Fitting a minibinder to a Bacteroides LolA family protein

A surface that mixes greasy side chains with polar ones poses a double problem: a binder must cover the hydrocarbon closely without stranding a charge or a hydrogen-bonding group away from water. This site, on a LolA family protein from Bacteroides, combined methionines, branched aliphatic residues and tyrosines with lysines and glutamates.

The target sequence was: MKKISFTLLLYILGVLSVQAQHYTPIKSLTDFESHLKETSGNLKTIESDFKQVKYLDVFDEEIKSSGKFYYKQLNKIRMQYDKPLDYLIVINGPTLKIRSDGKVATTDLGKNKMMQQVQEMIAGCMIGNLSGLTKNYTVDYLEDAKSYLLQLTPKSNAVKAYLYRIEMVILKADMSVDRLKISETESNYTEYFFLHKKLNQPIDENIFTVN

The starting 76-residue minibinder was: MRRLRYVDPAAVFEIFKEILDDDDDDDDDDDDEVNAALLFYALFGSYRAYERLLKFLKERGLDEHYDELKSLFEEE

Predicted starting complex, target first:
């Protein structure tokens, strides 16, 4: 009786220890690219909660924020922070609006090629649309049982000034972005956790305006 | 002194929008770096972007704007 119970306990512990820590090289890049292309082409909207953790080495402290993320095809994004600041980012086509502390700044991304390129990269990473990213980034493709992990390293020195690495965790079940980590350096980063995602549900166009 | 956790990106955009609109002789490489820094700062609160923005203001002798940008981190 005791030997049977001890053996069963060891077996359970052994099984639990195998899964959580390891990403391995992707088995089929072709399958990944095919699934991503299909889901990206059919992605019309995202609505989710998010949590954000920002770590700055100089302060040796994590800064935690939360809010709501909205996406609508083509190029409409709302990033609404609930804590700790009144902070809102809205992209509607070529227009970027930022509201903080009661002030609104507006800029035309279409008249600034560098801002447009950076915005398109960031938006693509948040929604899992990787079209064209391999041109400007070296991408390492990894996976575990439930997820893909993509590690993107910028090729250009100008972008390397602000960006050490992007790491994206994409769920195999729906090809949605689960986590996004943007590292300015090895020790300064911002990580987003996208929670309670609703894909392809109606979103009122009015949420992409800022008054 | 306020720690580098909270940032007013709209105020930062207004500072630089005024400066960049006044300069007809664009040095495209420098303006591209500053515009990229603005976006990384606004979206991610990038500390490297903040430093680049401060450096730009200092190099141009824009002391009032430099002090204004620096004061955004010294609240409370």
């Amino acid at each position: 009786m005791k030997k049977i119970s001890f053996t069963l306990l060891l077996y359970i512990l052994g099984v639990l220890s195998v899964q959580a820590q390891h990403y391995t090289p992707i088995k089929s890049l072709t399958d990944f690219e095919s699934h991503l292309k299909e889901t990206s082409g059919n992605l019309k909207t995202i609505e989710s909660d998010f949590k954000q953790v920002k770590y700055l080495d100089v302060f040796d402290e994590e800064i935690k924020s939360s809010g709501k993320f909205y996406y609508k095809q083509l190029n409409k994004i709302r990033m609404q922070y609930d804590k700790p600041l009144d902070y809102l980012i809205v992209i509607n086509g070529p227009t970027l609006k930022i509201r903080s502390d009661g002030k609104v700044a507006t800029t035309d991304l279409g008249k600034n090629k560098m801002m447009q390129q950076v915005q398109e990269m960031i938006a693509g990473c948040m929604i899992g649309n990787l079209s064209g990213l391999t041109k400007n980034y070296t991408v390492d493709y990894l996976e575990d049982a439930k997820s893909y992990l993509l590690q993107l390293t910028p090729k250009s020195n100008a972008v390397k000034a602000y960006l050490y690495r992007i790491e994206m965790v994409i769920l195999k079940a729906d090809m949605s972005v689960d986590r996004l980590k943007i590292s300015e350096t090895e020790s300064n980063y911002t990580e987003y956790f996208f929670l309670h995602k609703k894909l392809n549900q109606p979103i009122d166009e009015n949420i992409f305006t800022v008054n | 002194m306020r720690r580098l956790r909270y940032v007013d990106p709209a105020a930062v955009f207004e500072i630089f929008k005024e400066i960049l609109d006044d300069d007809d002789d664009d040095d495209d490489d420098d303006d591209d770096e500053v515009n990229a820094a603005l976006l990384f700062y606004a979206l991610f609160g990038s500390y490297r972007a903040y430093e680049r923005l401060l450096k730009f203001l200092k190099e141009r002798g824009l002391d009032e704007h430099y002090d204004e940008l620096k004061s955004l981190f010294e609240e409370e």

All structures and binding effects here were computed, not measured. Each candidate carried swaps in the binder and was compared with the reference, the best design up to that point. Initially, the binder's first helix lay against target strands around Ile98 and Ala105, its second met target Met114, Val118 and Tyr162, and its third also reached that tyrosine.

The Ala11Ser/Ala37Lys form was predicted to perform far worse against the target than the reference. No reliable pose emerged, so there were no new contacts to inspect. Binder Ala11 had only grazed target Lys103, whereas Ala37 had rested on target Tyr162. A long, charged lysine may have fitted poorly there, though the serine could not be cleared of blame.

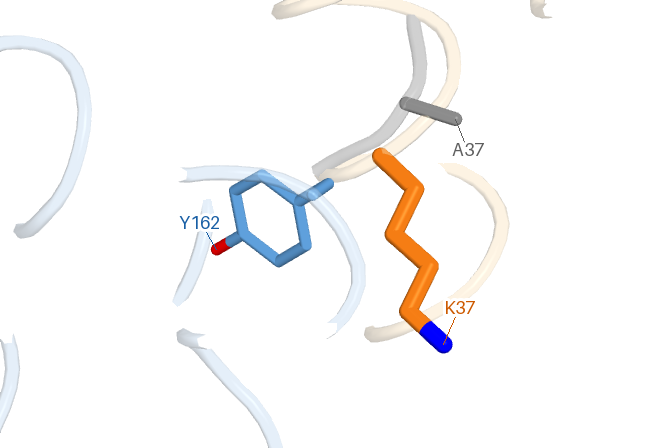
Ala37Lys is shown beside target Tyr162, with the old side chain gray, the new one orange and target residues blue, as in all the close-ups. Only one of the repeated predictions is pictured each time, with dashes for its possible hydrogen bonds; the text counts only contacts that most of the models share.

Computationally, the binder carrying Ala37Leu/Leu43Ala bound less favorably than the reference. Leu37 still touched target Tyr162. Ala43 kept its backbone hydrogen bond and its contact with target Ile122 but no longer reached Ile89, and binder Phe40 lost target Val118 and Tyr162. Shortening the leucine probably left hydrophobic space unfilled, while the extra bulk at 37 may have disturbed its neighbors.

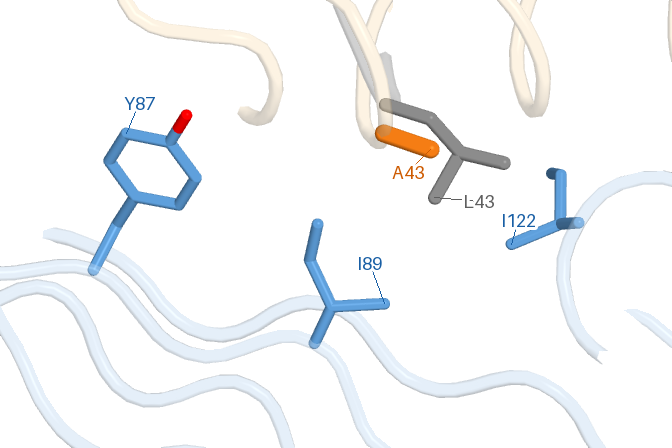
Leu43Ala is shown with target Tyr87, Ile89 and Ile122.

Owing to Phe13Leu/Glu14Met, the modelled complex strengthened, and this candidate became the reference. Both positions lay in the first helix. Leu13 kept target Ile98 and Ala105 while giving up Thr107 and Met115. Met14 settled against target Val104 and Ala105, which the glutamate had scarcely reached. An uncharged, flexible chain plausibly suited these nonpolar residues better than a carboxylate, but the two swaps were never separated.

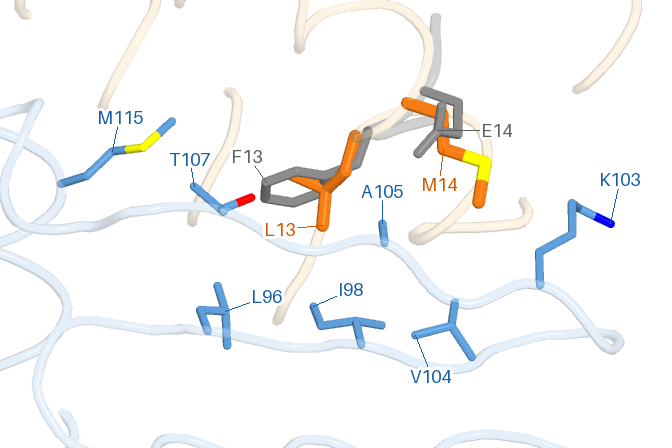
Phe13Leu/Glu14Met is shown among target residues including Ile98, Val104, Ala105 and Met115.

Under Leu43Val/Arg52Gln, the predicted interface became much weaker. Gln52 still leaned on target Tyr162, as the arginine had. Val43, however, exchanged target Tyr87 and Ile89 for Ile98, the binder shifted, and its Asp8 lost a salt bridge to target Lys103. Valine is shorter than leucine and branches next to the backbone, which may have unseated this end of the second helix.

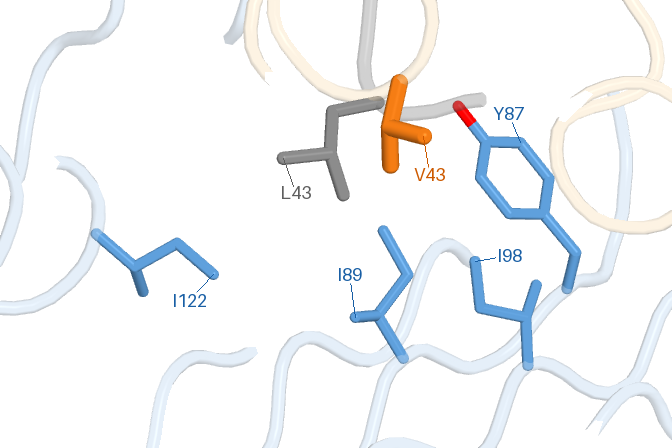
Leu43Val is shown with target Tyr87, Ile89, Ile98 and Ile122.

The Asp8Asn/Phe40Tyr form was expected to perform worse than the reference. Asn8, in the loop before the first helix, kept the hydrogen bond to target Ser100 but, being neutral, lost the salt bridge to Lys103. Binder Phe40 had nestled among target Val118, Val159, Tyr162 and Leu163; the tyrosine retained only Leu163. Either the missing charge or a hydroxyl in greasy surroundings could have explained the decline.

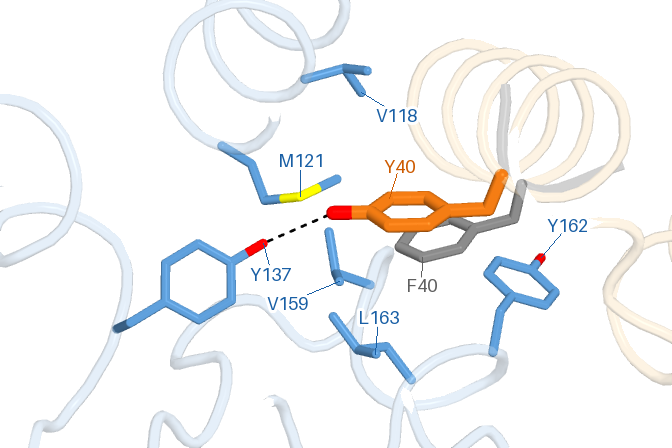
Phe40Tyr is shown among target residues including Val118, Val159, Tyr162 and Leu163.

In the calculations, the binder carrying Phe40Tyr/Arg48Phe bound far less favorably than the reference. It found no trustworthy placement. Binder Arg48, in the third helix, had touched target Thr185, and its replacement may have added to the harm. Still, a second loss involving Tyr40 suggested that this hydrophobic pocket accommodated a hydroxyl poorly.

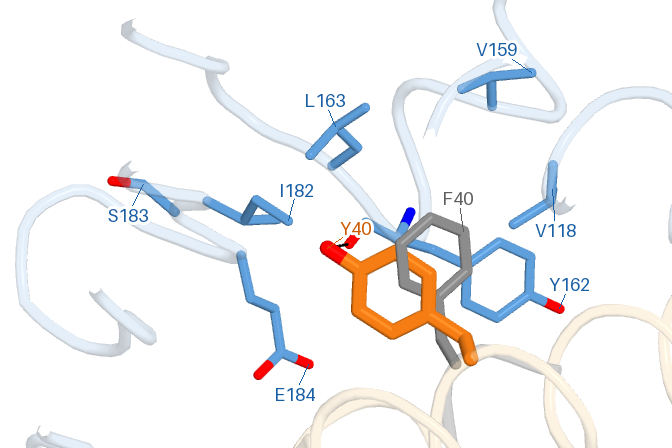
Phe40Tyr is shown with nearby target residues including Val118, Leu163, Ile182 and Glu184.

With Ala37Asp/Phe40Met, the computed complex weakened greatly. Asp37 replaced simple packing against target Tyr162 with a hydrogen bond, while Met40 kept target Val118 and Tyr162 but lost Val159 and Leu163. The binder moved, and its Asp8 again parted from target Lys103. A new hydrogen bond apparently could not make up for placing a charge beside the pocket and removing the ring that filled it.

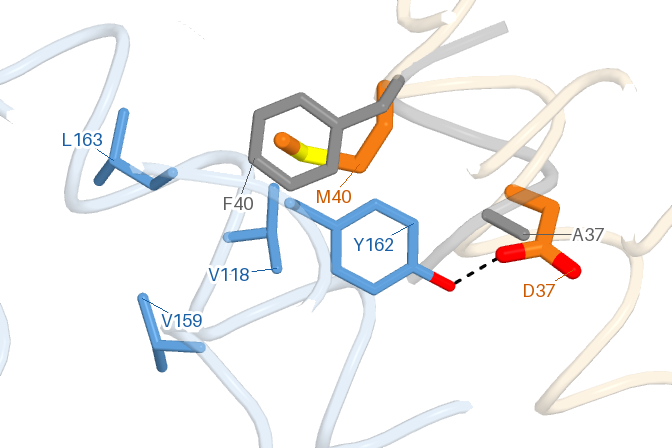
Phe40Met and Ala37Asp are shown with target Val118, Val159, Tyr162 and Leu163.

Under Lys17Asn/Ala36Phe, the interface was predicted to become stronger, making this candidate the new reference. Binder Ala36 had touched only target Met114 and Tyr162; the phenylalanine also reached Val118, Val159 and Leu163, apparently filling available hydrophobic space. In the first helix, Lys17 had been making little contact, whereas Asn17 hydrogen-bonded to target Thr107 and the backbone of Thr106. Both changes made chemical sense, and neither could be given sole credit.

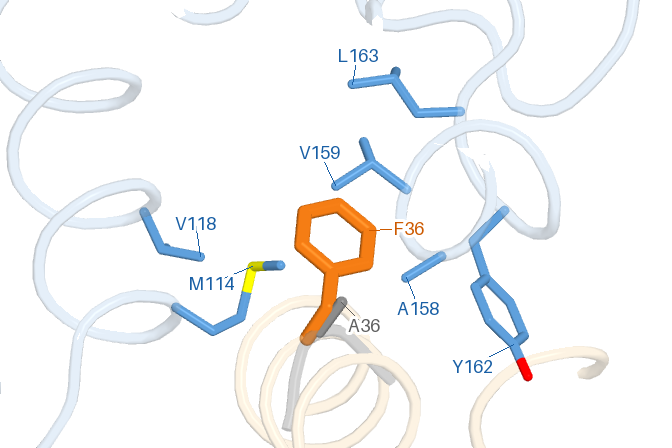
Ala36Phe is shown among target Met114, Val118, Ala158, Val159, Tyr162 and Leu163.

Against the target, the Tyr47Asn/Arg52Lys form was predicted to perform on a par with the reference, which was kept. Neither residue at binder position 47 held a lasting contact, and Lys52 lay against target Tyr162 as the arginine had. Both basic side chains have a long hydrocarbon stem, which may have been all that this contact needed.

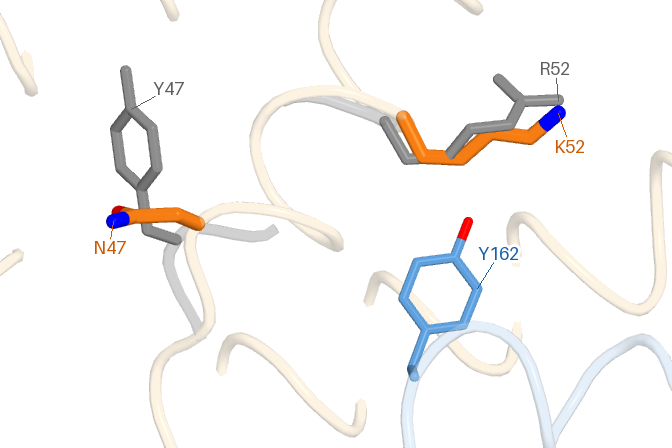
Arg52Lys and Tyr47Asn are shown with target Tyr162.

Computationally, the binder carrying Ala10Arg/Tyr47Asn bound much less favorably than the reference. Since Asn47 had just been tolerated, the arginine was the likelier cause. Binder Ala10 had sat against target Ile98 and Lys103, its backbone bonded to Ser100. Arg10 touched more of the target but brought positive charge close to Lys103, whose salt bridge with binder Asp8 disappeared. More contact did not mean a better fit.

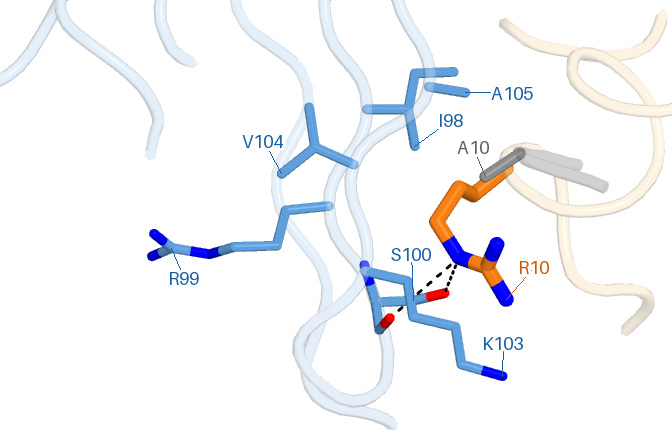
Ala10Arg is shown against the target stretch from Ile98 to Ala105.

Owing to Ala10Tyr/Arg52Tyr, the predicted complex weakened sharply. Tyr10 spread toward target Val104 and Ala105 but lost Ile98 and the backbone bond to Ser100, and binder Asp8 again lost its salt bridge. Tyr52 made only glancing contact with target Tyr162. Because a neutral ring and an arginine at position 10 accompanied similar disruption, size seemed a shared problem, although the swap at 52 may have contributed.

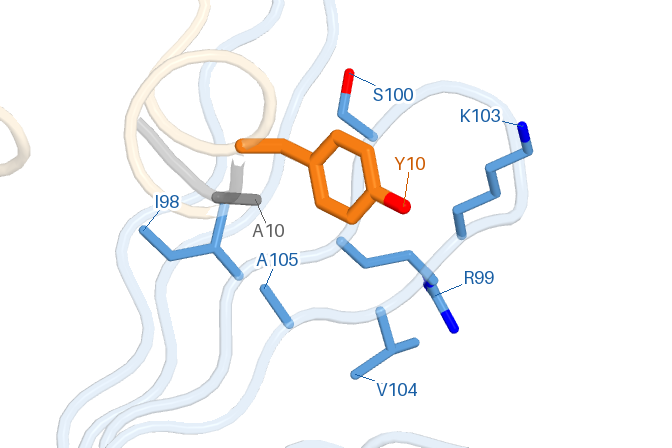
Ala10Tyr is shown with target Ile98, Arg99, Ser100, Lys103, Val104 and Ala105.

Under Asp32Asn/Leu43Phe, the modelled interface became neither stronger nor weaker, so the reference stood. Asn32 kept the aspartate's contact with target Met114. Phe43 preserved the leucine's contacts and extended to target Ile91 and Leu96, while binder Phe44 lost target Met121. Together with the alanine and valine results, this suggested that position 43 needed roughly a leucine's reach, with little to gain beyond it.

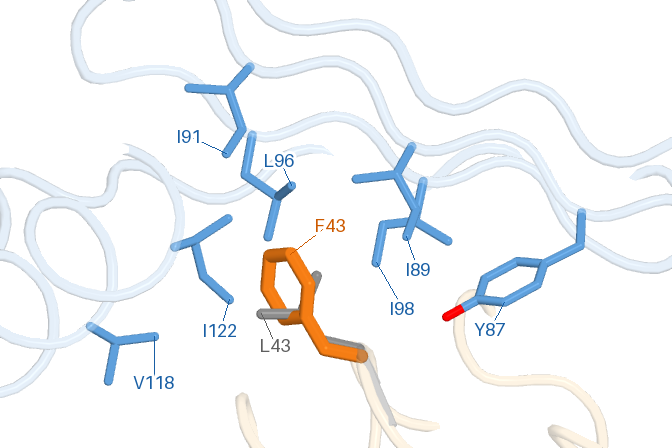
Leu43Phe is shown among target residues including Ile89, Ile91, Leu96 and Ile122.

The Tyr6Phe/Asp32Asn form was expected to perform about as well as the reference, and was not adopted. Without its hydroxyl, binder residue 6 gave up a hydrogen bond to target Gln52 and rested on target Tyr87 instead, perhaps an even trade. Asn32 again stayed on target Met114, suggesting that the charge there was dispensable.

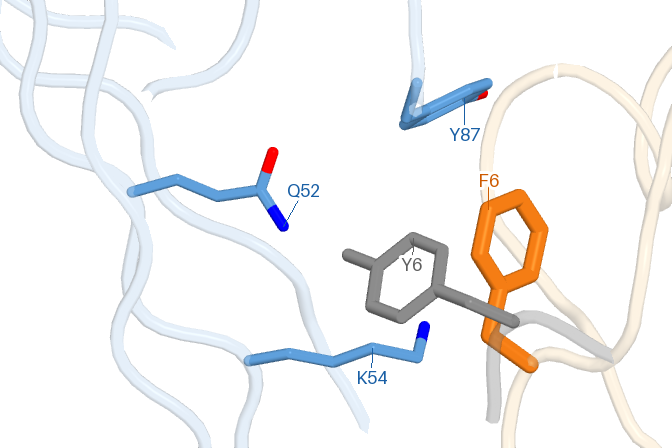
Tyr6Phe is shown with target Gln52, Lys54 and Tyr87.

In the calculations, the binder carrying Phe36Tyr/Leu39Trp bound far less favorably than the reference. Tyr36 lost target Leu163. Trp39 left target Leu109, reached Leu96 and Gln119, and hydrogen-bonded to the backbone of Met115, while neighboring binder Phe40 lost target Ile182 and Glu184. The added hydroxyl and the bulky indole may each have upset an already well-filled hydrophobic face.

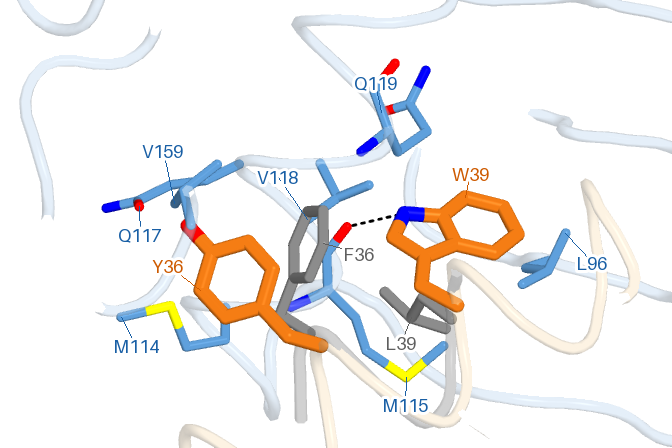
Phe36Tyr/Leu39Trp is shown among target residues including Leu96, Met114, Met115, Val118 and Val159.

With Glu33Asp/Ser46Glu, the computed complex weakened considerably. The shorter Asp33 touched target Ala158 in place of Tyr162, against which the glutamate had packed and hydrogen-bonded. In the loop after the second helix, binder Ser46 had hydrogen-bonded to target Glu184; Glu46 instead set one carboxylate beside another. Repulsion and lost hydrogen bonds probably both counted.

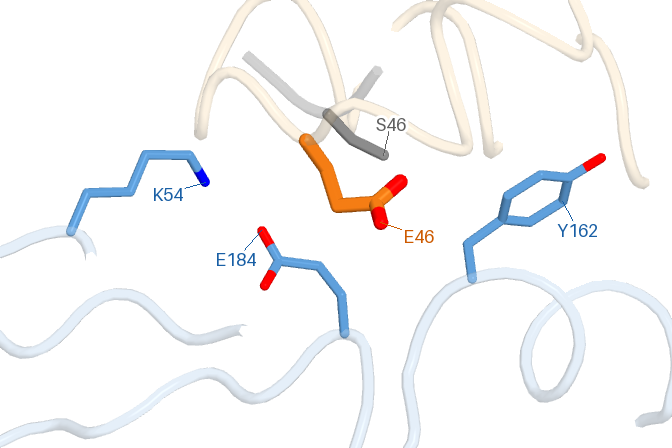
Ser46Glu is shown with target Lys54, Tyr162 and Glu184.

Under Arg5Phe/Ser46His, the predicted interface became weaker. Binder Arg5 had formed a salt bridge with target Glu61, whereas Phe5 lay against target Lys54, Leu56, Phe59 and Ile63. His46 touched target Glu184 without the serine's hydrogen bond. The new packing apparently did not repay these losses, and both replacements of Ser46 were consistent with a preference for a small hydrogen-bond donor.

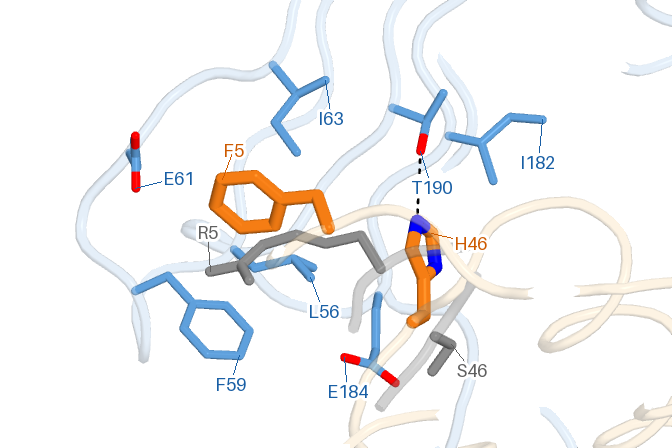
Arg5Phe/Ser46His is shown with target residues including Leu56, Phe59, Glu61, Ile63 and Glu184.

The best design overall carried Phe13Leu/Glu14Met/Lys17Asn/Ala36Phe. It was predicted to bind far better than the start, with a confidently modelled interface.

Its sequence was: MRRLRYVDPAAVLMIFNEILDDDDDDDDDDDDEVNFALLFYALFGSYRAYERLLKFLKERGLDEHYDELKSLFEEE

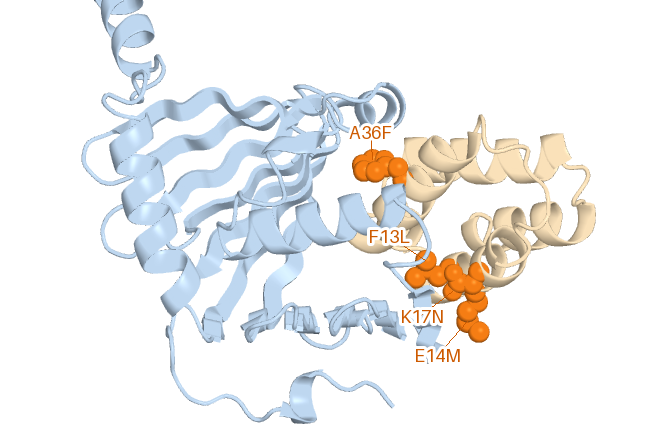
The whole final complex is shown with the target pale blue, the binder pale orange and the side chains that differ from the start as orange spheres.

The predictions favored a hydrophobic second helix, with binder Phe36 and Phe40 beside target Tyr162 and Leu163, Leu39 on target Met115 and Val118, leucine or phenylalanine at 43 against target Ile89 and Ile122, and Phe44 near target Ile182 and Tyr192. Along the target's strands, they favored binder Leu13 and Met14 for packing and Asn17 for hydrogen bonds, with alanine kept at the close-fitting positions 10 and 37. The preferred polar pairs joined binder Arg5 to target Glu61, Asp8 to target Lys103, Glu33 to target Tyr162 and Ser46 to target Glu184. Binder positions 6, 32 and 47 tolerated the swaps tried, and 52 accepted lysine.

Bearing in mind that swaps always came in pairs, the predictions argued against enlarging binder residues 10 or 37, shortening 43, adding a hydroxyl at 36 or 40, putting methionine at 40 or tryptophan at 39, and bringing like charges toward target Lys103 or Glu184.